# Side-chain requirements for a nanobody against a bacterial HNH endonuclease

The site on this bacterial HNH endonuclease poses a problem of mixed chemistry. Aromatic side chains lie among acidic and basic residues and loop backbone, so a binder must cover nonpolar surface while accommodating polar groups that would otherwise bond to water.

Target sequence: MAKGYKANKERQEDIGTFGKAIGKRAGFKCEWCESKEDLRVWDHQPDLPPAMETLAMLCRQCRELADDRKADANELRSIRNALWSDIPAVAEGAAKVLAQCKESWVRDAIEQSFIDESLKAELLARSQIWK

Starting nanobody (VHH): QVQLVESGGGLVQAGGSLRLSCAASGLTSSITTRGWFRQAPGKEREFVAAIKRKGKTNYADSVKGRFTISRDNSKNTQYLQMNSLKPEDTAVYYCAAKLEGSRPDPDNPFYWGQGTQVTVSS

Folding the sequences together gives this model.
Amino acid sequence: MAKGYKANKERQEDIGTFGKAIGKRAGFKCEWCESKEDLRVWDHQPDLPPAMETLAMLCRQCRELADDRKADANELRSIRNALWSDIPAVAEGAAKVLAQCKESWVRDAIEQSFIDESLKAELLARSQIWK
Amino acid sequence: QVQLVESGGGLVQAGGSLRLSCAASGLTSSITTRGWFRQAPGKEREFVAAIKRKGKTNYADSVKGRFTISRDNSKNTQYLQMNSLKPEDTAVYYCAAKLEGSRPDPDNPFYWGQGTQVTVSS
């Protein structure tokens, strides 16, 4: 397991060095819902060194969803296409938000995605009731 | 930005095999994911199989072990080998492709072919 990043200040500075590259990759839109409002770099894997694959550009609404705010149906539909992203922070982060909804279309979307297999298994675990 | 044309559909007896082909043209070097979906009458379109540019595959549970997706990058063609066919496999099969940086509209990540009918008789 990679050594955790030591100081929050040093980590934020390191993340800052990615800002332009992440912005360009994202087309200056939220990589989950494509909103252009209040975009900031979001850190999917805080225990790993920051990288293009562990960072995503997210709007405020999607950062709140990543911080466990409950999504409504329209928000879930708006981020569904993120599951097809080749960027782990984008696809895996979206999958975790989508998994709070137990509709069959969400289960199907996660199953069909190419996200990490152990994460997929965790999100689709038998203890969760899917409709 | 890509055009997809399916072929190989038809009528086959249960237990039989069929191979679908899909030729791609246009911005084929930008394709990151190739897939097959199907739609039976009165049902929603459902995922069948997908293959990423680097070769990782994924299958619907209902077809695992019976269907195999593959591609030939030199011919810009993807295939679906369907073995041990069952009447419930009867559907229109659609070829799909996801491109990097391009899509047919903001809410649709896939380009689609016209579809090819597969009918499995009992």
């Amino acid at each position: 397991m990679a050594k955790g990043y030591k100081a929050n200040k040093e980590r934020q500075e390191d993340i800052g060095t990615f800002g332009k590259a992440i912005g360009k990759r994202a087309g200056f839109k939220c990589e989950w819902c494509e909103s252009k409002e209040d975009l900031r770099v979001w850190d999917h894997q805080p225990d790993l060194p920051p990288a293009m694959e562990t960072l995503a550009m997210l709007c405020r609404q999607c950062r709140e969803l990543a911080d466990d705010r409950k999504a409504d149906a329209n928000e879930l539909r708006s981020i569904r296409n993120a599951l097809w992203s080749d960027i782990p922070a984008v696809a895996e982060g979206a999958a975790k938000v989508l998994a709070q909804c137990k509709e069959s279309w969400v289960r199907d979307a996660i199953e069909q995605s190419f996200i990490d297999e152990s994460l997929k298994a965790e999100l689709l675990a038998r203890s969760q009731i899917w409709k | 930005q890509v055009q997809l044309v399916e072929s190989g559909g038809g009528l086959v007896q249960a237990g039989g095999s069929l191979r679908l082909s899909c030729a791609a043209s246009g911005l084929t070097s930008s394709i990151t994911t190739r897939g097959w979906f199907r739609q039976a009458p009165g049902k929603e379109r459902e995922f069948v199989a997908a293959i990423k540019r680097k070769g990782k595959t994924n299958y619907a549970d209902s077809v695992k072990g019976r269907f195999t997706i593959s591609r030939d990058n030199s011919k810009n063609t993807q295939y679906l080998q369907m073995n041990s066919l069952k009447p419930e496999d009867t559907a229109v099969y659609y070829c799909a492709a996801k491109l990097e940086g391009s899509r047919p509209d903001p809410d649709n990540p896939f380009y689609w072919g016209q579809g090819t009918q597969v009918t499995v008789s009992s």

All structures and effects described here are model predictions, and none has been tested by experiment. Residues are numbered sequentially along each chain, not by an antibody scheme. Every mutation is in the nanobody, and each variant is made from and compared with the incumbent, the best design up to that point.

## Asn58→Leu

Asn58, in CDR2, hydrogen-bonds to the backbone of target Glu111, Gln112 and Ser113 and lies against Phe114. Replacing it with leucine is predicted to diminish binding sharply, and the starting design stays. The variant cannot be placed reliably on the target. Leucine's side chain forms no hydrogen bonds, so this background may depend on those of asparagine.

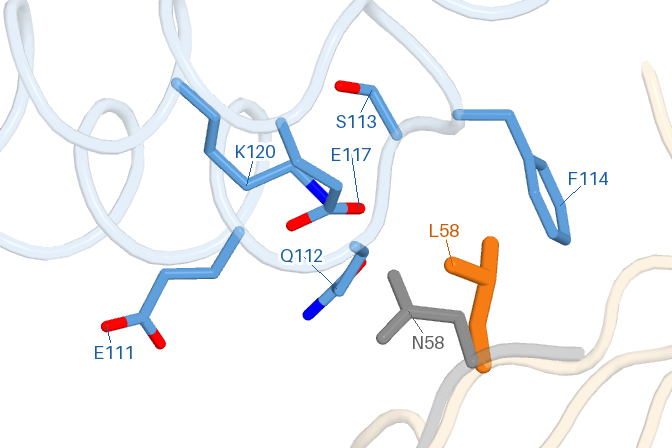
Asn58→Leu, overlaid on the earlier design's pose near target Glu111 to Phe114, with the old side chain gray, the new one orange and target residues blue. Each close-up shows one of several predicted models, with close polar atoms joined by dashes; the text goes by what most predictions agree on, which may be fewer bonds.

## Thr33→Val and Asn58→Leu

The same leucine is now paired with valine in place of CDR1 Thr33, which only grazes target Phe114. This variant ranks higher and becomes the incumbent. Val33 meets target Trp84, Leu58 lies along Gln112, Ser113 and Phe114, and nanobody Arg103 adds close contact with target Glu34. Valine changes the outcome of the leucine mutation, perhaps because swapping a hydroxyl for a methyl completes a nonpolar patch. Its effect alone is untested.

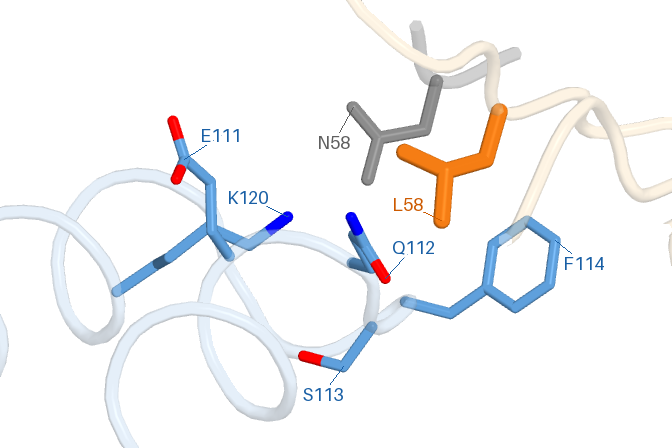
Asn58→Leu beside target Glu111, Gln112, Ser113 and Phe114.

## Lys52→Asn

Lys52, in CDR2, forms a salt bridge with target Asp86 and touches Phe114. Asparagine is expected to enhance affinity and is carried forward. The salt bridge goes, but Asn52 keeps the Phe114 contact, nanobody Val33 now reaches that ring, and nanobody Lys56 hydrogen-bonds to the backbone of target Phe114 and Ile115. The shorter side chain may let the target loop settle closer.

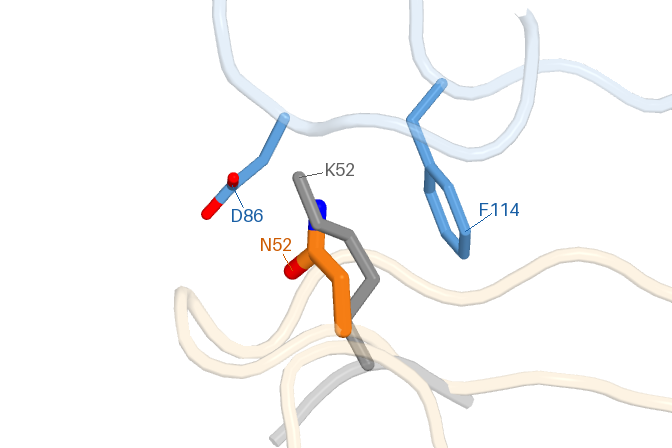
Lys52→Asn with target Asp86 and Phe114.

## Leu58→Asn

This mutation restores the original residue where Leu58 now rests against target Ser113 and Phe114. The calculation disfavors it, so leucine stays. Asn58 recovers its backbone hydrogen bonds but gives up the Phe114 contact, and nanobody Glu100 loses touch with target Arg25. With Val33 and Asn52 present, nonpolar coverage appears to be worth more than those bonds.

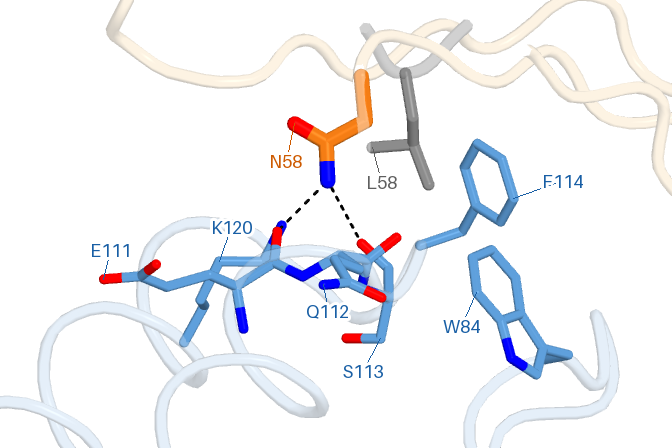
Leu58→Asn next to target Glu111 to Phe114.

## Pro109→Arg

Pro109, in CDR3, sits against target Asn81 and Trp84. Arginine is predicted to be highly damaging and is not kept. It loses proline's contacts and brings a positive charge close to target Arg80. Repulsion is a likely cause, and the loop may also miss proline's rigidity.

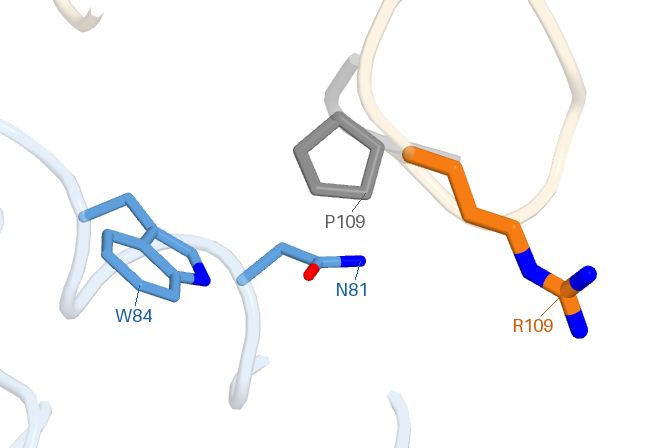
Pro109→Arg with target Asn81 and Trp84.

## Arg53→His

CDR2 Arg53 lies against target Asp86 and forms a salt bridge with it. The histidine variant ranks lower, leaving the incumbent in place. His53 still touches Asp86 and hydrogen-bonds to it, while the contact between nanobody Glu100 and target Arg25 disappears. A mostly neutral imidazole is probably a poorer partner for the carboxylate than a charged guanidinium.

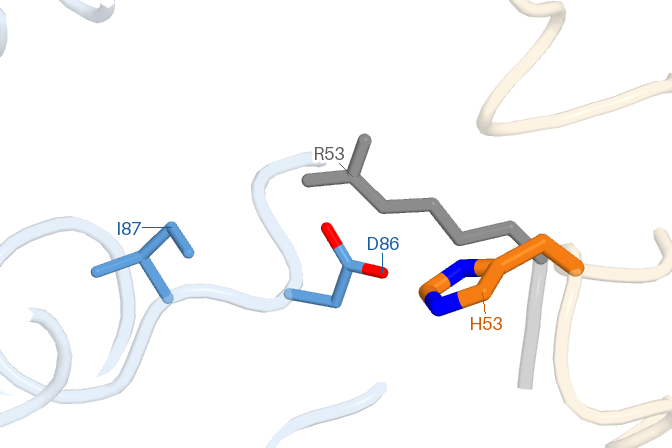
Arg53→His near target Asp86 and Ile87.

## Leu58→Tyr and Lys98→Met

Leu58 covers target Ser113 and Phe114, and CDR3 Lys98 leans on target Trp84. Together, tyrosine and methionine are expected to reduce affinity greatly, and neither is retained. Met98 still meets Trp84, but Tyr58 touches Gln112 instead, and nanobody Lys56 loses its hydrogen bonds to the target backbone. The bulky ring may displace CDR2, although the two effects cannot be separated.

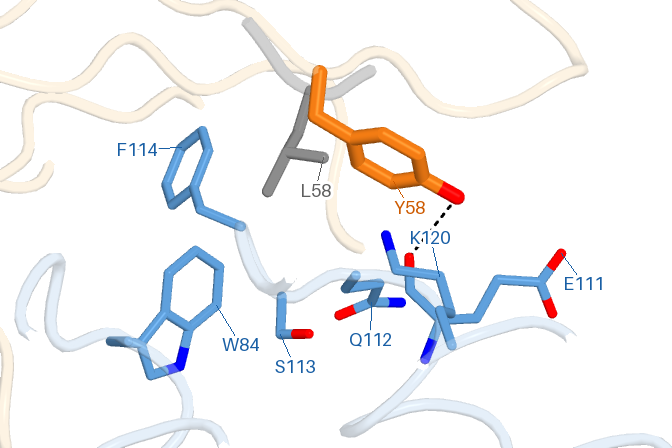
Leu58→Tyr beside target Trp84 and Glu111 to Phe114.

## Glu100→Met and Phe110→Ile

Both positions are in CDR3, where Glu100 contacts target Arg25 and Phe110 contacts target Trp84. The pair ranks far below the incumbent and is dropped. No dependable binding geometry emerges. The variant removes both an acid beside an arginine and a ring beside a tryptophan, and either loss could matter.

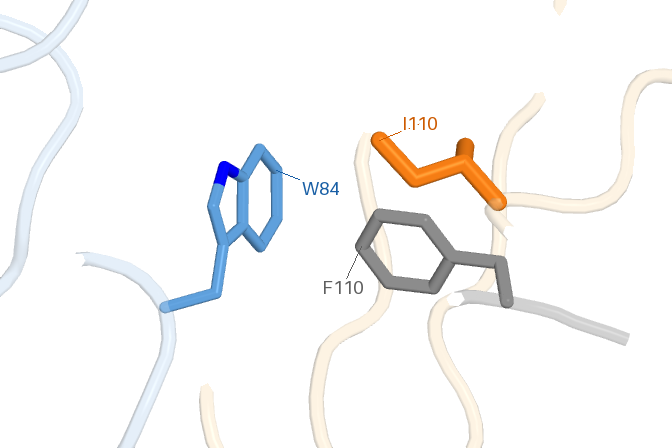
Phe110→Ile with target Trp84.

## Leu58→Ile

Here an isomer replaces the leucine lying against target Ser113 and Phe114. Isoleucine is predicted to diminish binding, so Leu58 remains. Ile58 keeps both contacts and adds Gln112, which does not explain the decline. Branching closer to the backbone may fit less comfortably.

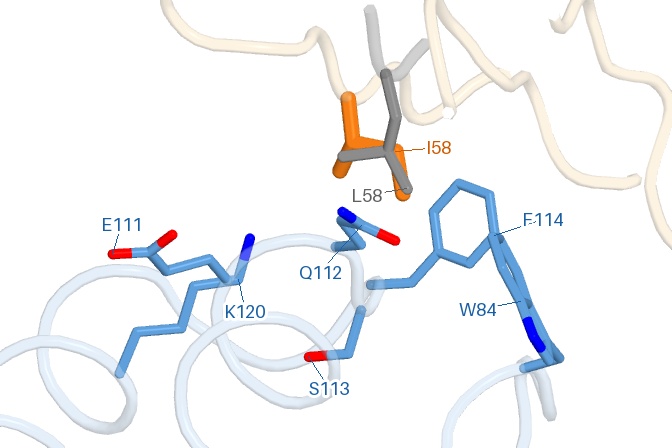
Leu58→Ile alongside target Gln112, Ser113 and Phe114.

## Lys54→Tyr and Phe110→Met

CDR2 Lys54 makes only marginal contact with target Asp86, while Phe110 rests on target Trp84. The calculation strongly disfavors this combination, and the incumbent stands. The modelled complex is too uncertain to show new contacts. Losing a positive charge near the aspartate or an aromatic partner for the tryptophan could each contribute.

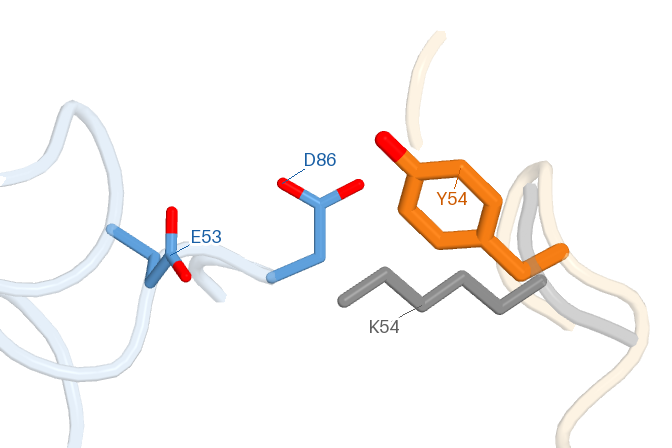
Lys54→Tyr with target Glu53 and Asp86.

## Gly101→Pro

Gly101, in CDR3, skims target Arg25, Ala26, Gly27 and Lys29. Proline is predicted to be tolerated, with essentially no change in rank, and is not adopted. Pro101 presses against Gly27, while nanobody Glu100 loses its contact with Arg25. The gain and loss may roughly cancel.

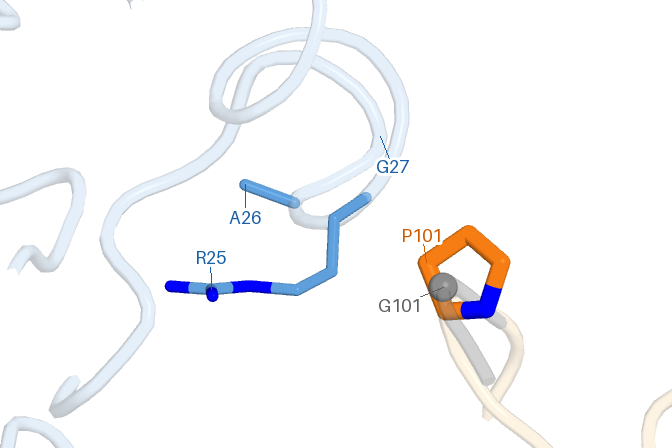
Gly101→Pro near target Arg25, Ala26 and Gly27.

## Asn52→Leu

Asn52 touches target Phe114, close to Asp86. Leucine here is expected to reduce affinity severely, and asparagine is kept. The variant has no well-defined position on the target. Since asparagine outranks both lysine and leucine, this spot seems to suit a compact polar group, perhaps because space is tight and a carboxylate is near.

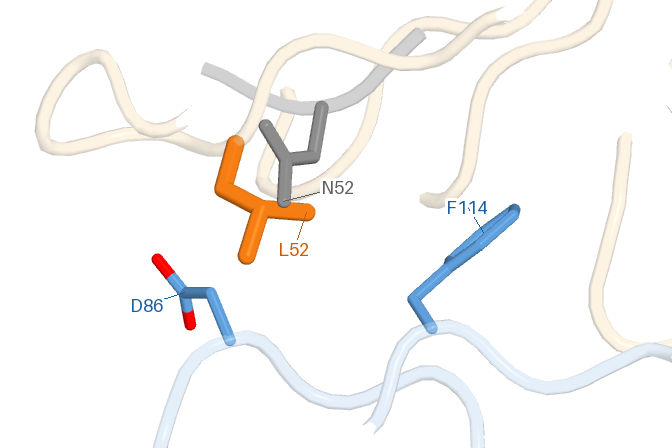
Asn52→Leu with target Asp86 and Phe114.

## Leu58→Phe

Phenylalanine replaces the leucine that contacts target Ser113 and Phe114. The variant ranks much lower and is set aside. Its placement is unreliable, so any explanation is tentative, but a rigid ring may be too large here. That would also fit the variant containing Tyr58.

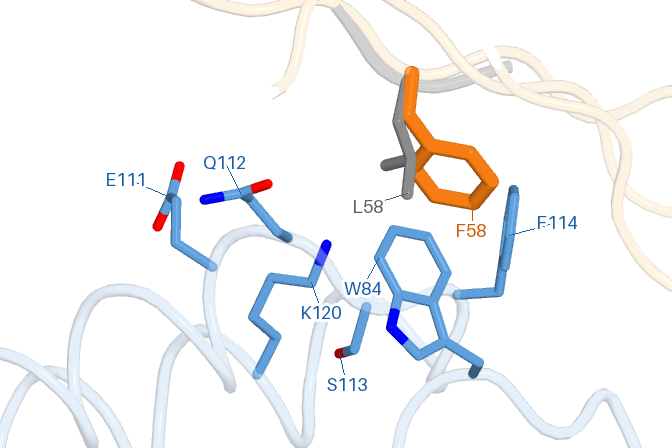
Leu58→Phe, overlaid on the earlier design's pose, near target Trp84 and Glu111 to Phe114.

## Ile51→Met and Phe110→Leu

Ile51, in CDR2, only brushes target Phe114, whereas Phe110 bears directly on target Trp84. The double mutation is predicted to be very damaging and is not carried forward. No credible complex is obtained. Leucine may be a poor substitute for the ring, but Met51 could also disturb CDR2.

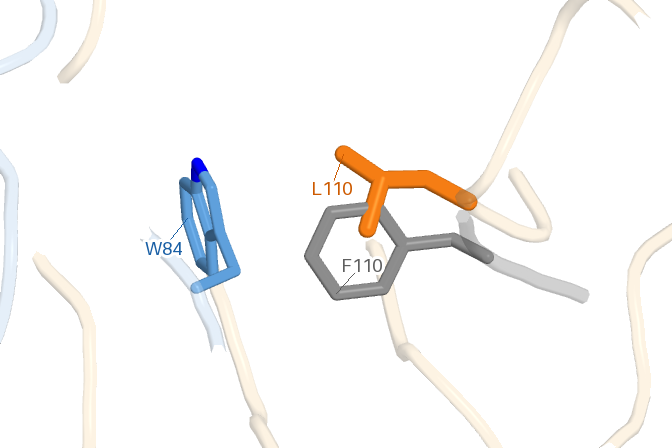
Phe110→Leu with target Trp84.

## Phe110→Ile

This variant changes only Phe110, the aromatic neighbor of target Trp84. Isoleucine is strongly disfavored by the calculation, so phenylalanine stays. Again the nanobody finds no convincing orientation. This mutation alone could therefore account for the result with Glu100→Met. Together with the methionine and leucine variants, it suggests that Trp84 needs a broad, flat partner here.

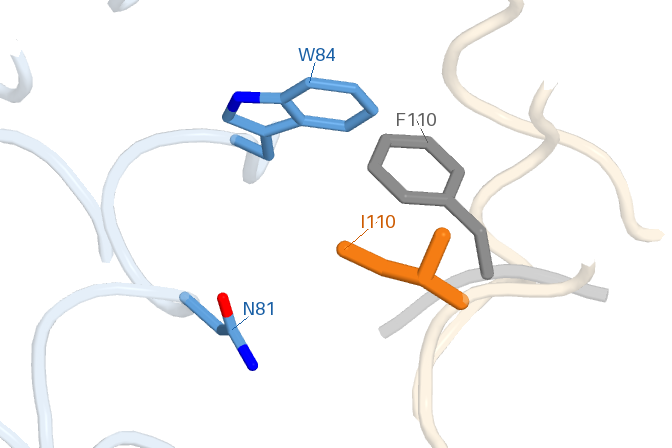
Phe110→Ile beside target Asn81 and Trp84.

## Lys98→Ile

Lys98 lays its side chain against target Trp84. Isoleucine is predicted to boost binding, and this variant becomes the incumbent. Ile98 touches the same residue, so the contacts alone do not explain the gain. It probably covers the indole without the cost of partly burying a charge.

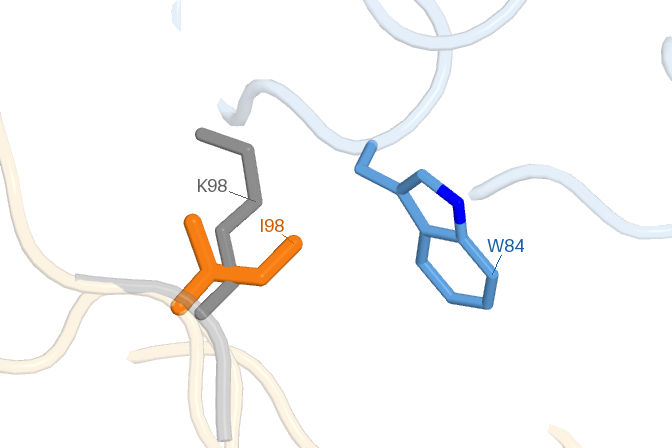
Lys98→Ile with target Trp84.

## Leu58→Asn with Ile98 present

Asparagine again replaces the leucine on target Ser113 and Phe114, now in the Ile98 background. It ranks lower, and Leu58 is retained. Asn58 hydrogen-bonds to the backbone of target Glu111 to Ser113 and touches Gln112, but not Phe114. CDR3 also changes: Arg103 meets target Asn81 and the Asp107 backbone bonds to target Arg80, while Glu100 and Gly101 lose their hold on target Arg25. The new polar contacts apparently do not repay these losses.

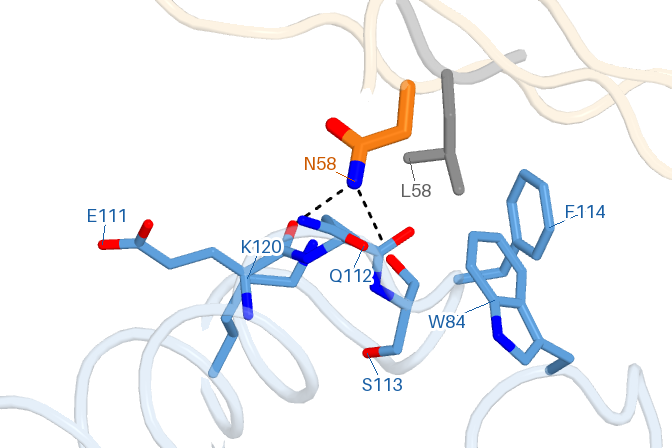
Leu58→Asn near target Trp84 and Glu111 to Phe114.

## The resulting design and what the site favors

The best design carries Thr33→Val, Lys52→Asn, Asn58→Leu and Lys98→Ile. It ranks far above the starting nanobody, and its interface is predicted with confidence.

Final sequence: QVQLVESGGGLVQAGGSLRLSCAASGLTSSITVRGWFRQAPGKEREFVAAINRKGKTLYADSVKGRFTISRDNSKNTQYLQMNSLKPEDTAVYYCAAILEGSRPDPDNPFYWGQGTQVTVSS

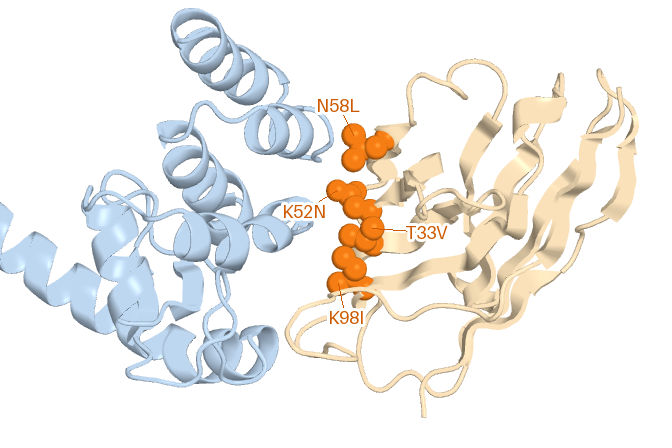
The whole final complex, with the target pale blue, the nanobody pale orange and side chains that differ from the start shown as orange spheres.

The predictions favor an interface built around target Trp84 and Phe114. Trp84 is covered by nanobody Val33, framework Phe47, Ile98 and Phe110, with an aromatic ring preferred at 110 and isoleucine over lysine at 98. Phe114 is met by Val33, Asn52, Lys56 and Leu58. Position 52 favors a small polar side chain, and position 58 favors leucine, but only in the backgrounds containing Val33.

Polar contacts surround this core. Nanobody Arg53, preferred to histidine, pairs with target Asp86, and Lys54 bonds to that residue's backbone. Lys56 bonds to the backbone of target Phe114 and Ile115. In CDR3, Arg103 pairs with target Glu34, Glu100 and Gly101 engage target Arg25, and Pro109 rests on target Asn81. Most of these peripheral residues were not varied alone, so their individual worth is uncertain.

The calculations argue against aromatic rings or isoleucine at 58, leucine at 52, aliphatic replacements for Phe110, and arginine at 109 beside target Arg80. They also caution against preserving every polar contact, since the favored design gives up both the Lys52 salt bridge and the Asn58 hydrogen bonds.